The target is an acyl carrier protein from the Terrabacteria group.

Target sequence: MTAEEIFKTMQDLIAEQFAIDAEEITMDSSFVDDLGADSVDLVELVMAMEEEFDVGEIDEEDLAGLKTVRDCVQYLNHKINS

Starting binder sequence: SAEAYQEFFDVFFAVLVYIRRHMGYRFTESERKLIDELEPKLFERFVEEGLSPDEAWDLIYEQIIELIKKNN

Folding the sequences together gives this model.
């Protein structure tokens, strides 16, 4: 998958899990600060990411680094394509 | 401080993920609201008591489990 394809898929997952318009979501969007995610929103997003991209369990160290959409796209790109 | 909150939140989030995965537990809408209310209270304790990440993990886990038991 290309990074662009990963981003488009992430937009759809975030829109669904956070109940917001996909058009509000950019690479630089912060889940908490920009998109208004609560802690449970983030938990469900992580679960949806693991299932959608089939990347296995994201460990605690990596979870700490997932603050923006770009962080997730970069993580997934590394896991999928490296 | 922002650094202290970030450290706390990383632990808080990790505990919620652990419960979701390990117990296969989906938080209800009422539990979601209670967790939102609990988060700042636990952060306050984290700072006031100078808890280590491991101590914070244990505290958060115990409080979330108690919340689930009372709300089931």
């Amino acid at each position: 998958m290309t990074a662009e394809e990963i981003f488009k898929t992430m937009q759809d997952l975030i829109a669904e899990q956070f109940a917001i318009d996909a058009e509000e979501i950019t690479m630089d969007s912060s889940f908490v600060d920009d998109l208004g995610a609560d802690s449970v929103d983030l938990v469900e997003l992580v679960m949806a990411m693991e299932e959608e991209f089939d990347v296995g369990e994201i460990d605690e160290e990596d979870l700490a680094g997932l603050k923006t959409v770009r962080d997730c796209v970069q993580y997934l790109n590394h896991k999928i394509n490296s | 401080s922002a650094e202290a909150y970030q450290e706390f939140f990383d632990v808080f989030f990790a505990v919620l993920v652990y419960i979701r995965r390990h117990m296969g537990y989906r938080f209800t809408e009422s539990e979601r609201k209670l967790i939102d209310e609990l988060e700042p209270k636990l952060f306050e304790r984290f700072v006031e008591e100078g808890l280590s990440p491991d101590e914070a993990w244990d505290l958060i886990y115990e409080q979330i489990i108690e919340l689930i038991k009372k709300n089931n």

All structures here are computed, and every statement about binding is a prediction from a modeled interface, not a measurement.

The first design carries R21Y. In the binder's first helix, R21 lies against the target's M47 and E57, forms a salt bridge with E50 and hydrogen bonds to the backbone of I58. The mutation is predicted to weaken binding. Tyrosine keeps only the M47 contact, and losing the charged and polar links to this acidic patch is the likely cost.

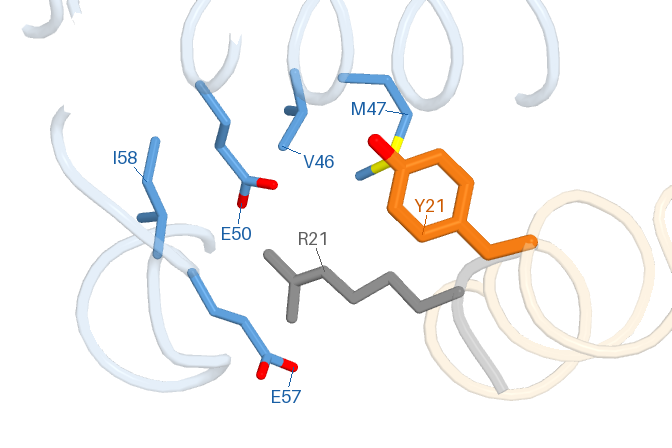
R21Y near target M47, E50, E57 and I58, with the old side chain gray, the new one orange and target residues blue. Dashes in these pictures mark polar contacts in a single prediction; the discussion ignores those that don't recur across predictions.

F13Y adds a hydroxyl to a first-helix ring that sits among the target's L42, V43, V46 and L63. The result is a poorer predicted binder. Tyrosine touches the same residues, so the penalty may come from placing a polar group in hydrophobic surroundings without a partner.

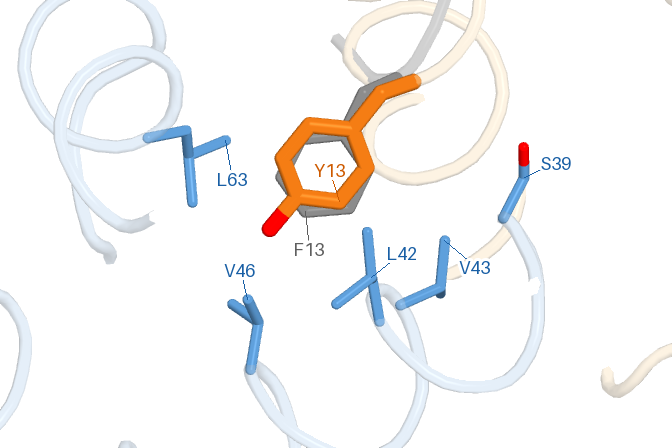
F13Y among target L42, V43, V46 and L63.

R20N+R21K changes neighboring arginines. Binder R20 rests on target V43 and M47 and pairs with E44, while R21 holds E50 and the I58 backbone. Together the mutations give a large predicted loss. The binder cannot be placed reliably, so there are no new contacts to interpret, and neither mutation can be blamed alone.

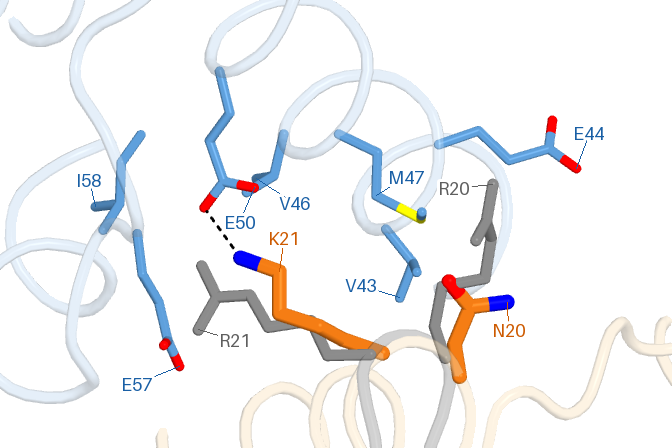
R20N+R21K near target V43, E44, M47, E50 and I58.

In F13V+L16I, the binder's F13 starts out against target L42, V43, V46 and L63, and its L16 against S39 and V43. This design is expected to be a weaker binder. V13 reaches only S39 and I16 only V43, and binder F27 leaves target V40. Thinner hydrophobic coverage is a plausible cause, though the two mutations are not separated here.

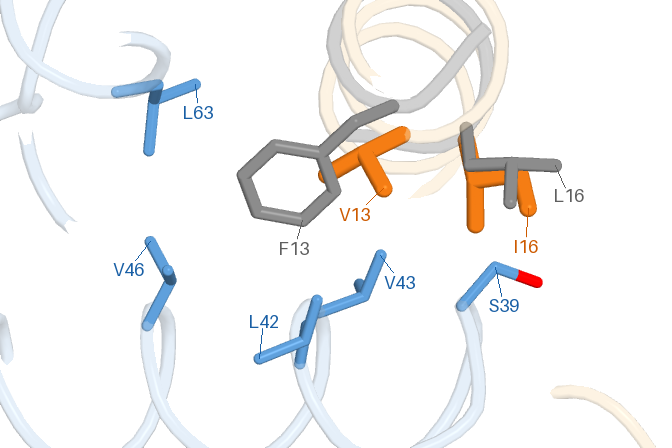
F13V+L16I with target S39, L42, V43, V46 and L63.

R32K alters the binder's second helix, where the arginine bridges to target D38 and D41 and leans on V40. Predicted binding is essentially unchanged, and the starting binder remains the parent sequence. Lysine keeps V40 but forms neither salt bridge, and binder I35 now also meets V40. Those bridges may contribute little, or the added packing may offset them.

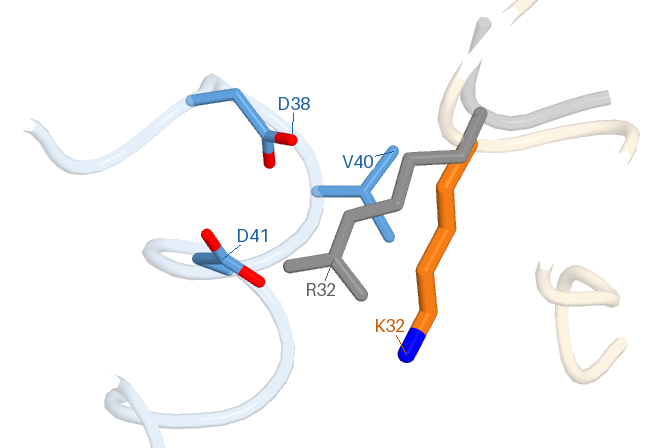
R32K beside target D38, V40 and D41.

R21M puts a flexible, neutral chain in place of the arginine that engages target M47, E50, E57 and I58. It is predicted to diminish binding sharply. Methionine still lies along M47 and E57, which suggests that the missing salt bridge and backbone hydrogen bond matter more than the packing.

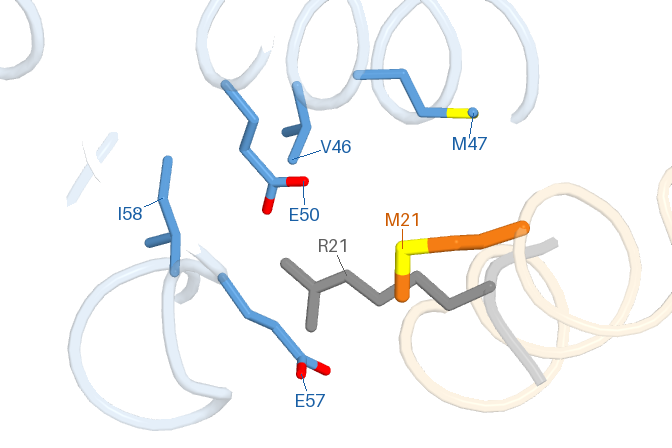
R21M near target M47, E50, E57 and I58.

A14K lengthens a small first-helix residue that touches target E60. The prediction hardly moves, and the mutation is not kept. Lysine contacts E60 without forming a salt bridge, so merely bringing opposite charges near each other seems insufficient.

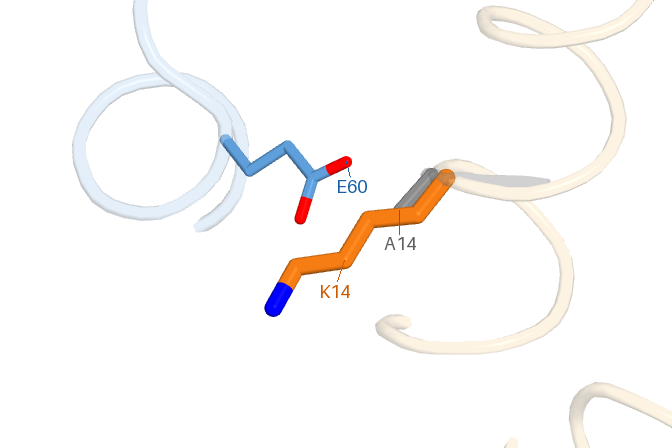
A14K beside target E60.

F9E+D36H replaces a binder ring that contacts target L42 and a binder aspartate that sits near the like-charged target D38. Predicted binding stays about level, and the parent sequence stands. Neither new residue holds a consistent contact. Relief of repulsion might cancel the lost packing, or both positions might matter little.

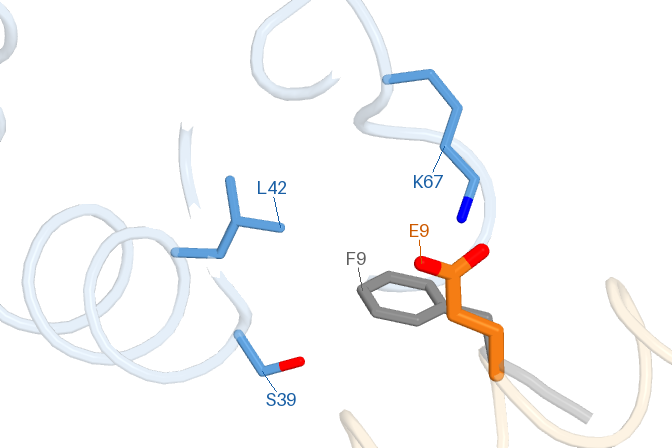
F9E near target S39, L42 and K67.

With R21L, a branched hydrophobic residue replaces the arginine linked to target E50 and the I58 backbone. This is a much poorer predicted binder. Leucine touches only M47, and the contacts of binder A14 with target E60 and binder R26 with target E44 disappear. As with tyrosine and methionine, nonpolar contact apparently cannot stand in for arginine's polar interactions.

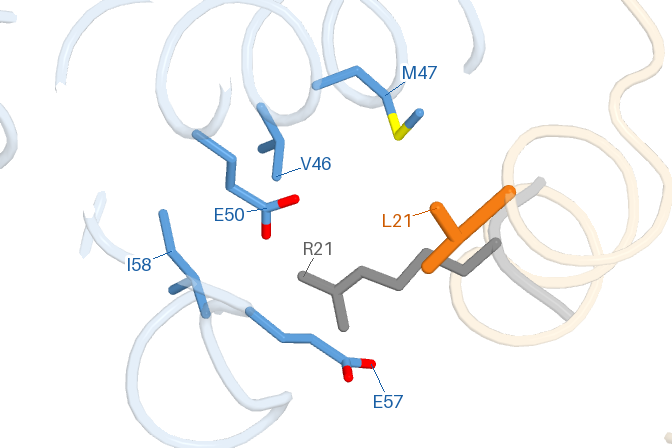
R21L near target M47, E50, E57 and I58.

F27Y falls in the binder loop after the first helix, where phenylalanine lies against target V40. It is predicted to strengthen binding and becomes part of the parent sequence. Tyrosine makes the same V40 contact with no new hydrogen bond to the target, so the contacts do not explain the gain.

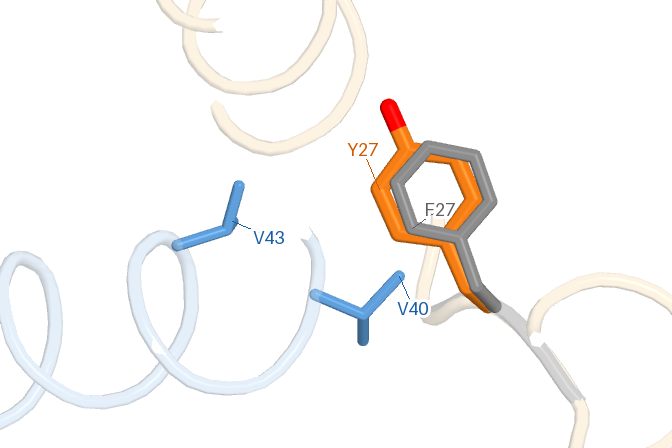
F27Y beside target V40 and V43.

R20Y+R26H replaces two binder arginines that both pair with target E44, with R20 also covering V43 and M47. The outcome is a predicted loss. Y20 preserves the hydrophobic contacts, but H26 has no lasting hold on the target. Binder R32 picks up E44, which probably does not make up for the lost charge pairing.

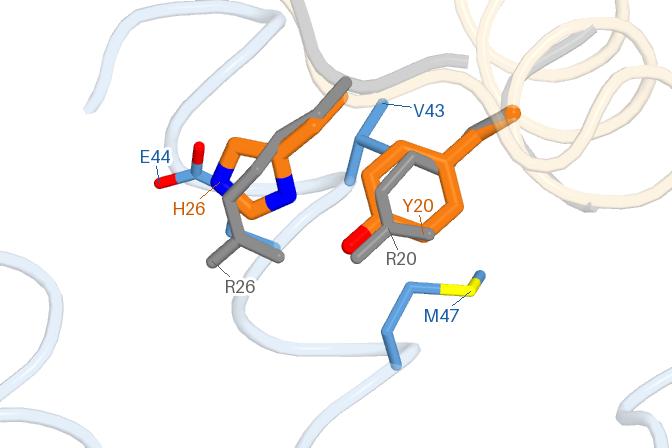
R20Y+R26H near target V43, E44 and M47.

Y27D exchanges the loop tyrosine resting on target V40 for a short acid. Binding is predicted to weaken. Aspartate gives up V40 and sits close to target E44, so lost packing and charge repulsion are both likely contributors.

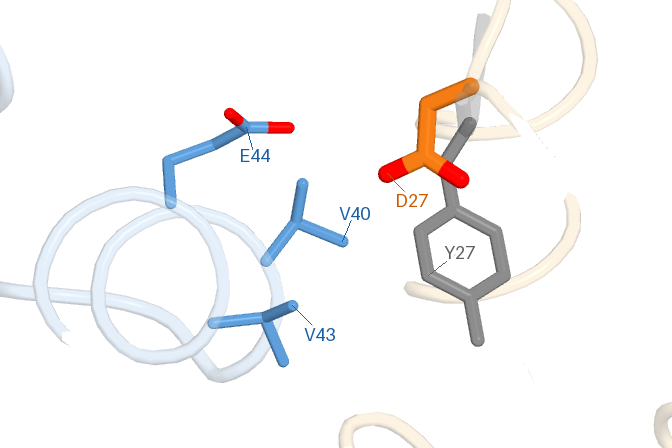
Y27D near target V40, V43 and E44.

V17Y+R26V changes a first-helix valine that touches only target L63, along with the loop arginine paired with target E44. The design is expected to be a stronger binder, and both mutations are carried forward. Y17 extends across target V46, E50 and L63 and hydrogen bonds to E50 and the I58 backbone, while binder H22 gains a hydrogen bond to target E57. V26 makes no stable contact. The tyrosine's combination of ring and hydroxyl is an attractive explanation, but no design isolates it.

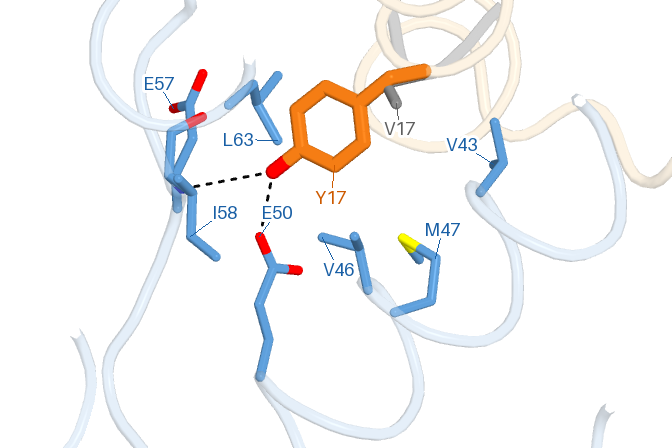
V17Y among target V46, E50, I58 and L63.

I35L moves the branch point of a second-helix side chain that contacts target V40. There is no appreciable change in predicted binding, so I35 stays. Leucine only grazes V40, suggesting that this contact is peripheral.

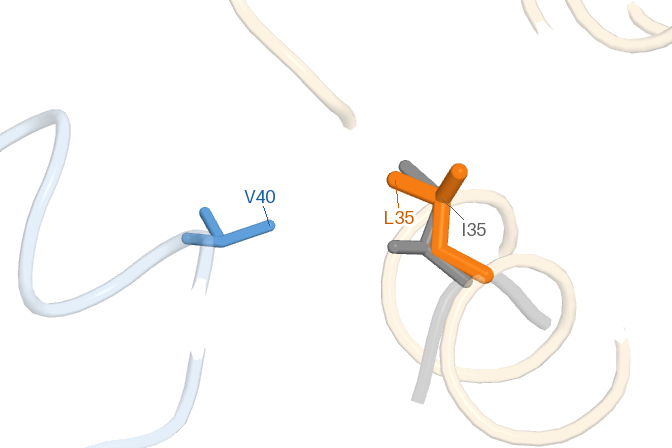
I35L beside target V40.

F13V now appears alone, in a parent sequence where the ring meets target L42, V43 and L63. It is predicted to boost binding and is retained. Valine touches target S39 and L63, and binder Y17 adds a contact with target M47. A smaller residue may let Y17, a helical turn away, settle more closely. The earlier F13V+L16I design lacked that tyrosine and also changed L16, and either difference could account for its opposite result.

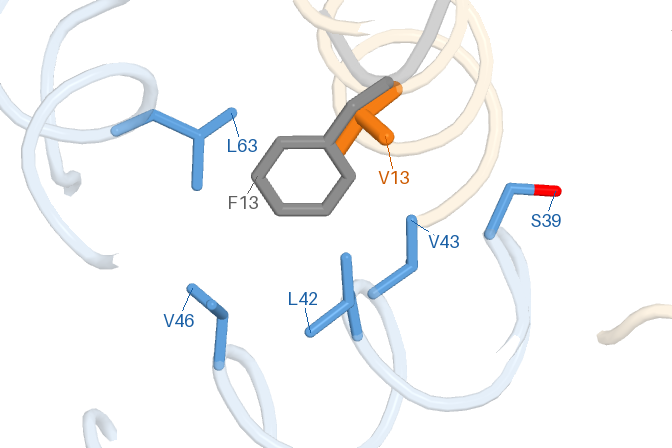
F13V among target S39, L42, V43 and L63.

R20H shortens the binder arginine that spans target V43 and M47 and forms a salt bridge with E44. A predicted loss follows. Histidine retains V43 and M47 but loses E44, which binder R32 takes up instead. A short, mostly neutral ring is presumably a poor match for that carboxylate.

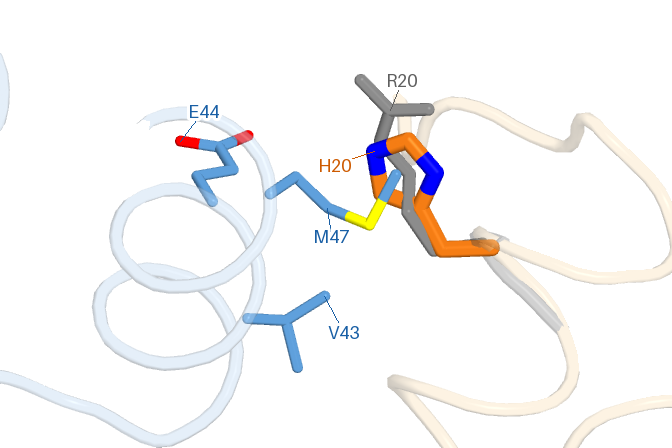
R20H near target V43, E44 and M47.

Y17N+R32M replaces the binder tyrosine spread over target V46, M47, E50, E57 and L63, and the arginine paired with target D38 and D41. The pair is predicted to weaken binding greatly. N17 hydrogen bonds to the I58 backbone and E60, but of the ring's packing partners it keeps only L63. M32 lies against target V40 and E44 without salt bridges. Since R32K gave up those bridges harmlessly, suspicion falls on the lost ring, although methionine also removes a positive charge that lysine kept.

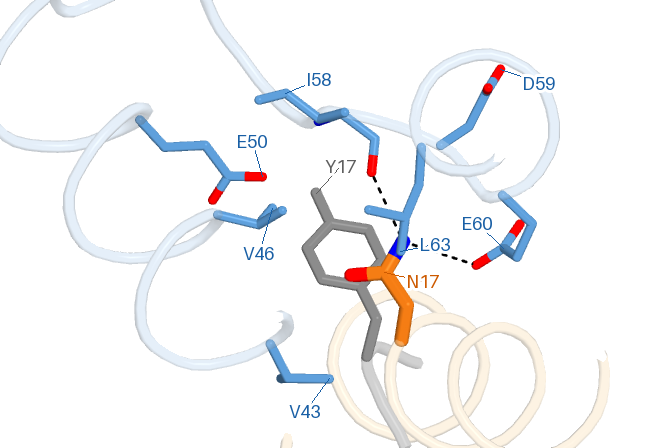
Y17N among target V46, E50, I58, E60 and L63.

R20K keeps the charge of the binder arginine that contacts target V43, E44 and M47. It yields a poorer predicted binder. Like histidine, lysine holds V43 and M47 while E44 passes to binder R32. Charge alone seems inadequate here, and arginine's reach and broad guanidinium group probably matter.

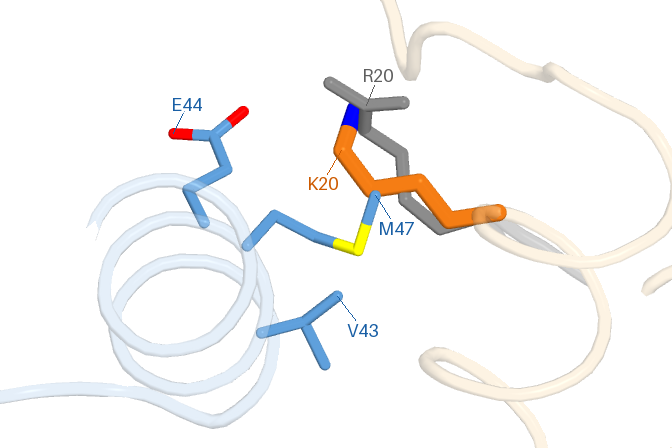
R20K near target V43, E44 and M47.

The best design overall carries F13V+V17Y+R26V+F27Y and is expected to be a far stronger binder than the starting sequence.

Final binder sequence: SAEAYQEFFDVFVAVLYYIRRHMGYVYTESERKLIDELEPKLFERFVEEGLSPDEAWDLIYEQIIELIKKNN

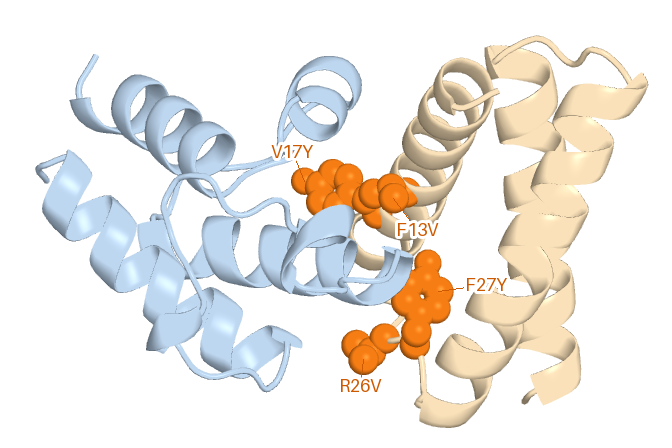
The final complex, with the target pale blue, the binder pale orange and side chains that differ from the start as orange spheres.

The predictions favor a binder whose first helix covers the target's hydrophobic V43, V46, M47 and L63 while reaching the acids around them. Binder positions 17, 20 and 21 appear to carry the interface. At 17, the favored designs have a tyrosine that both packs broadly and hydrogen bonds to target E50 and the I58 backbone. At 20 and 21, arginine is preferred over every replacement tried, lying along target M47 and pairing with E44 from position 20 and with E50 and E57 from position 21.

Around that core, the predictions favor tyrosine at binder position 27, against target V40, and a small hydrophobic valine at 13 once Y17 is present. Binder positions 14, 32 and 35 tolerate the single mutations tried. The changes to avoid are neutral residues at 21, even lysine at 20, an acid at 27 near target E44, and, at least in the starting background, a tyrosine hydroxyl at 13.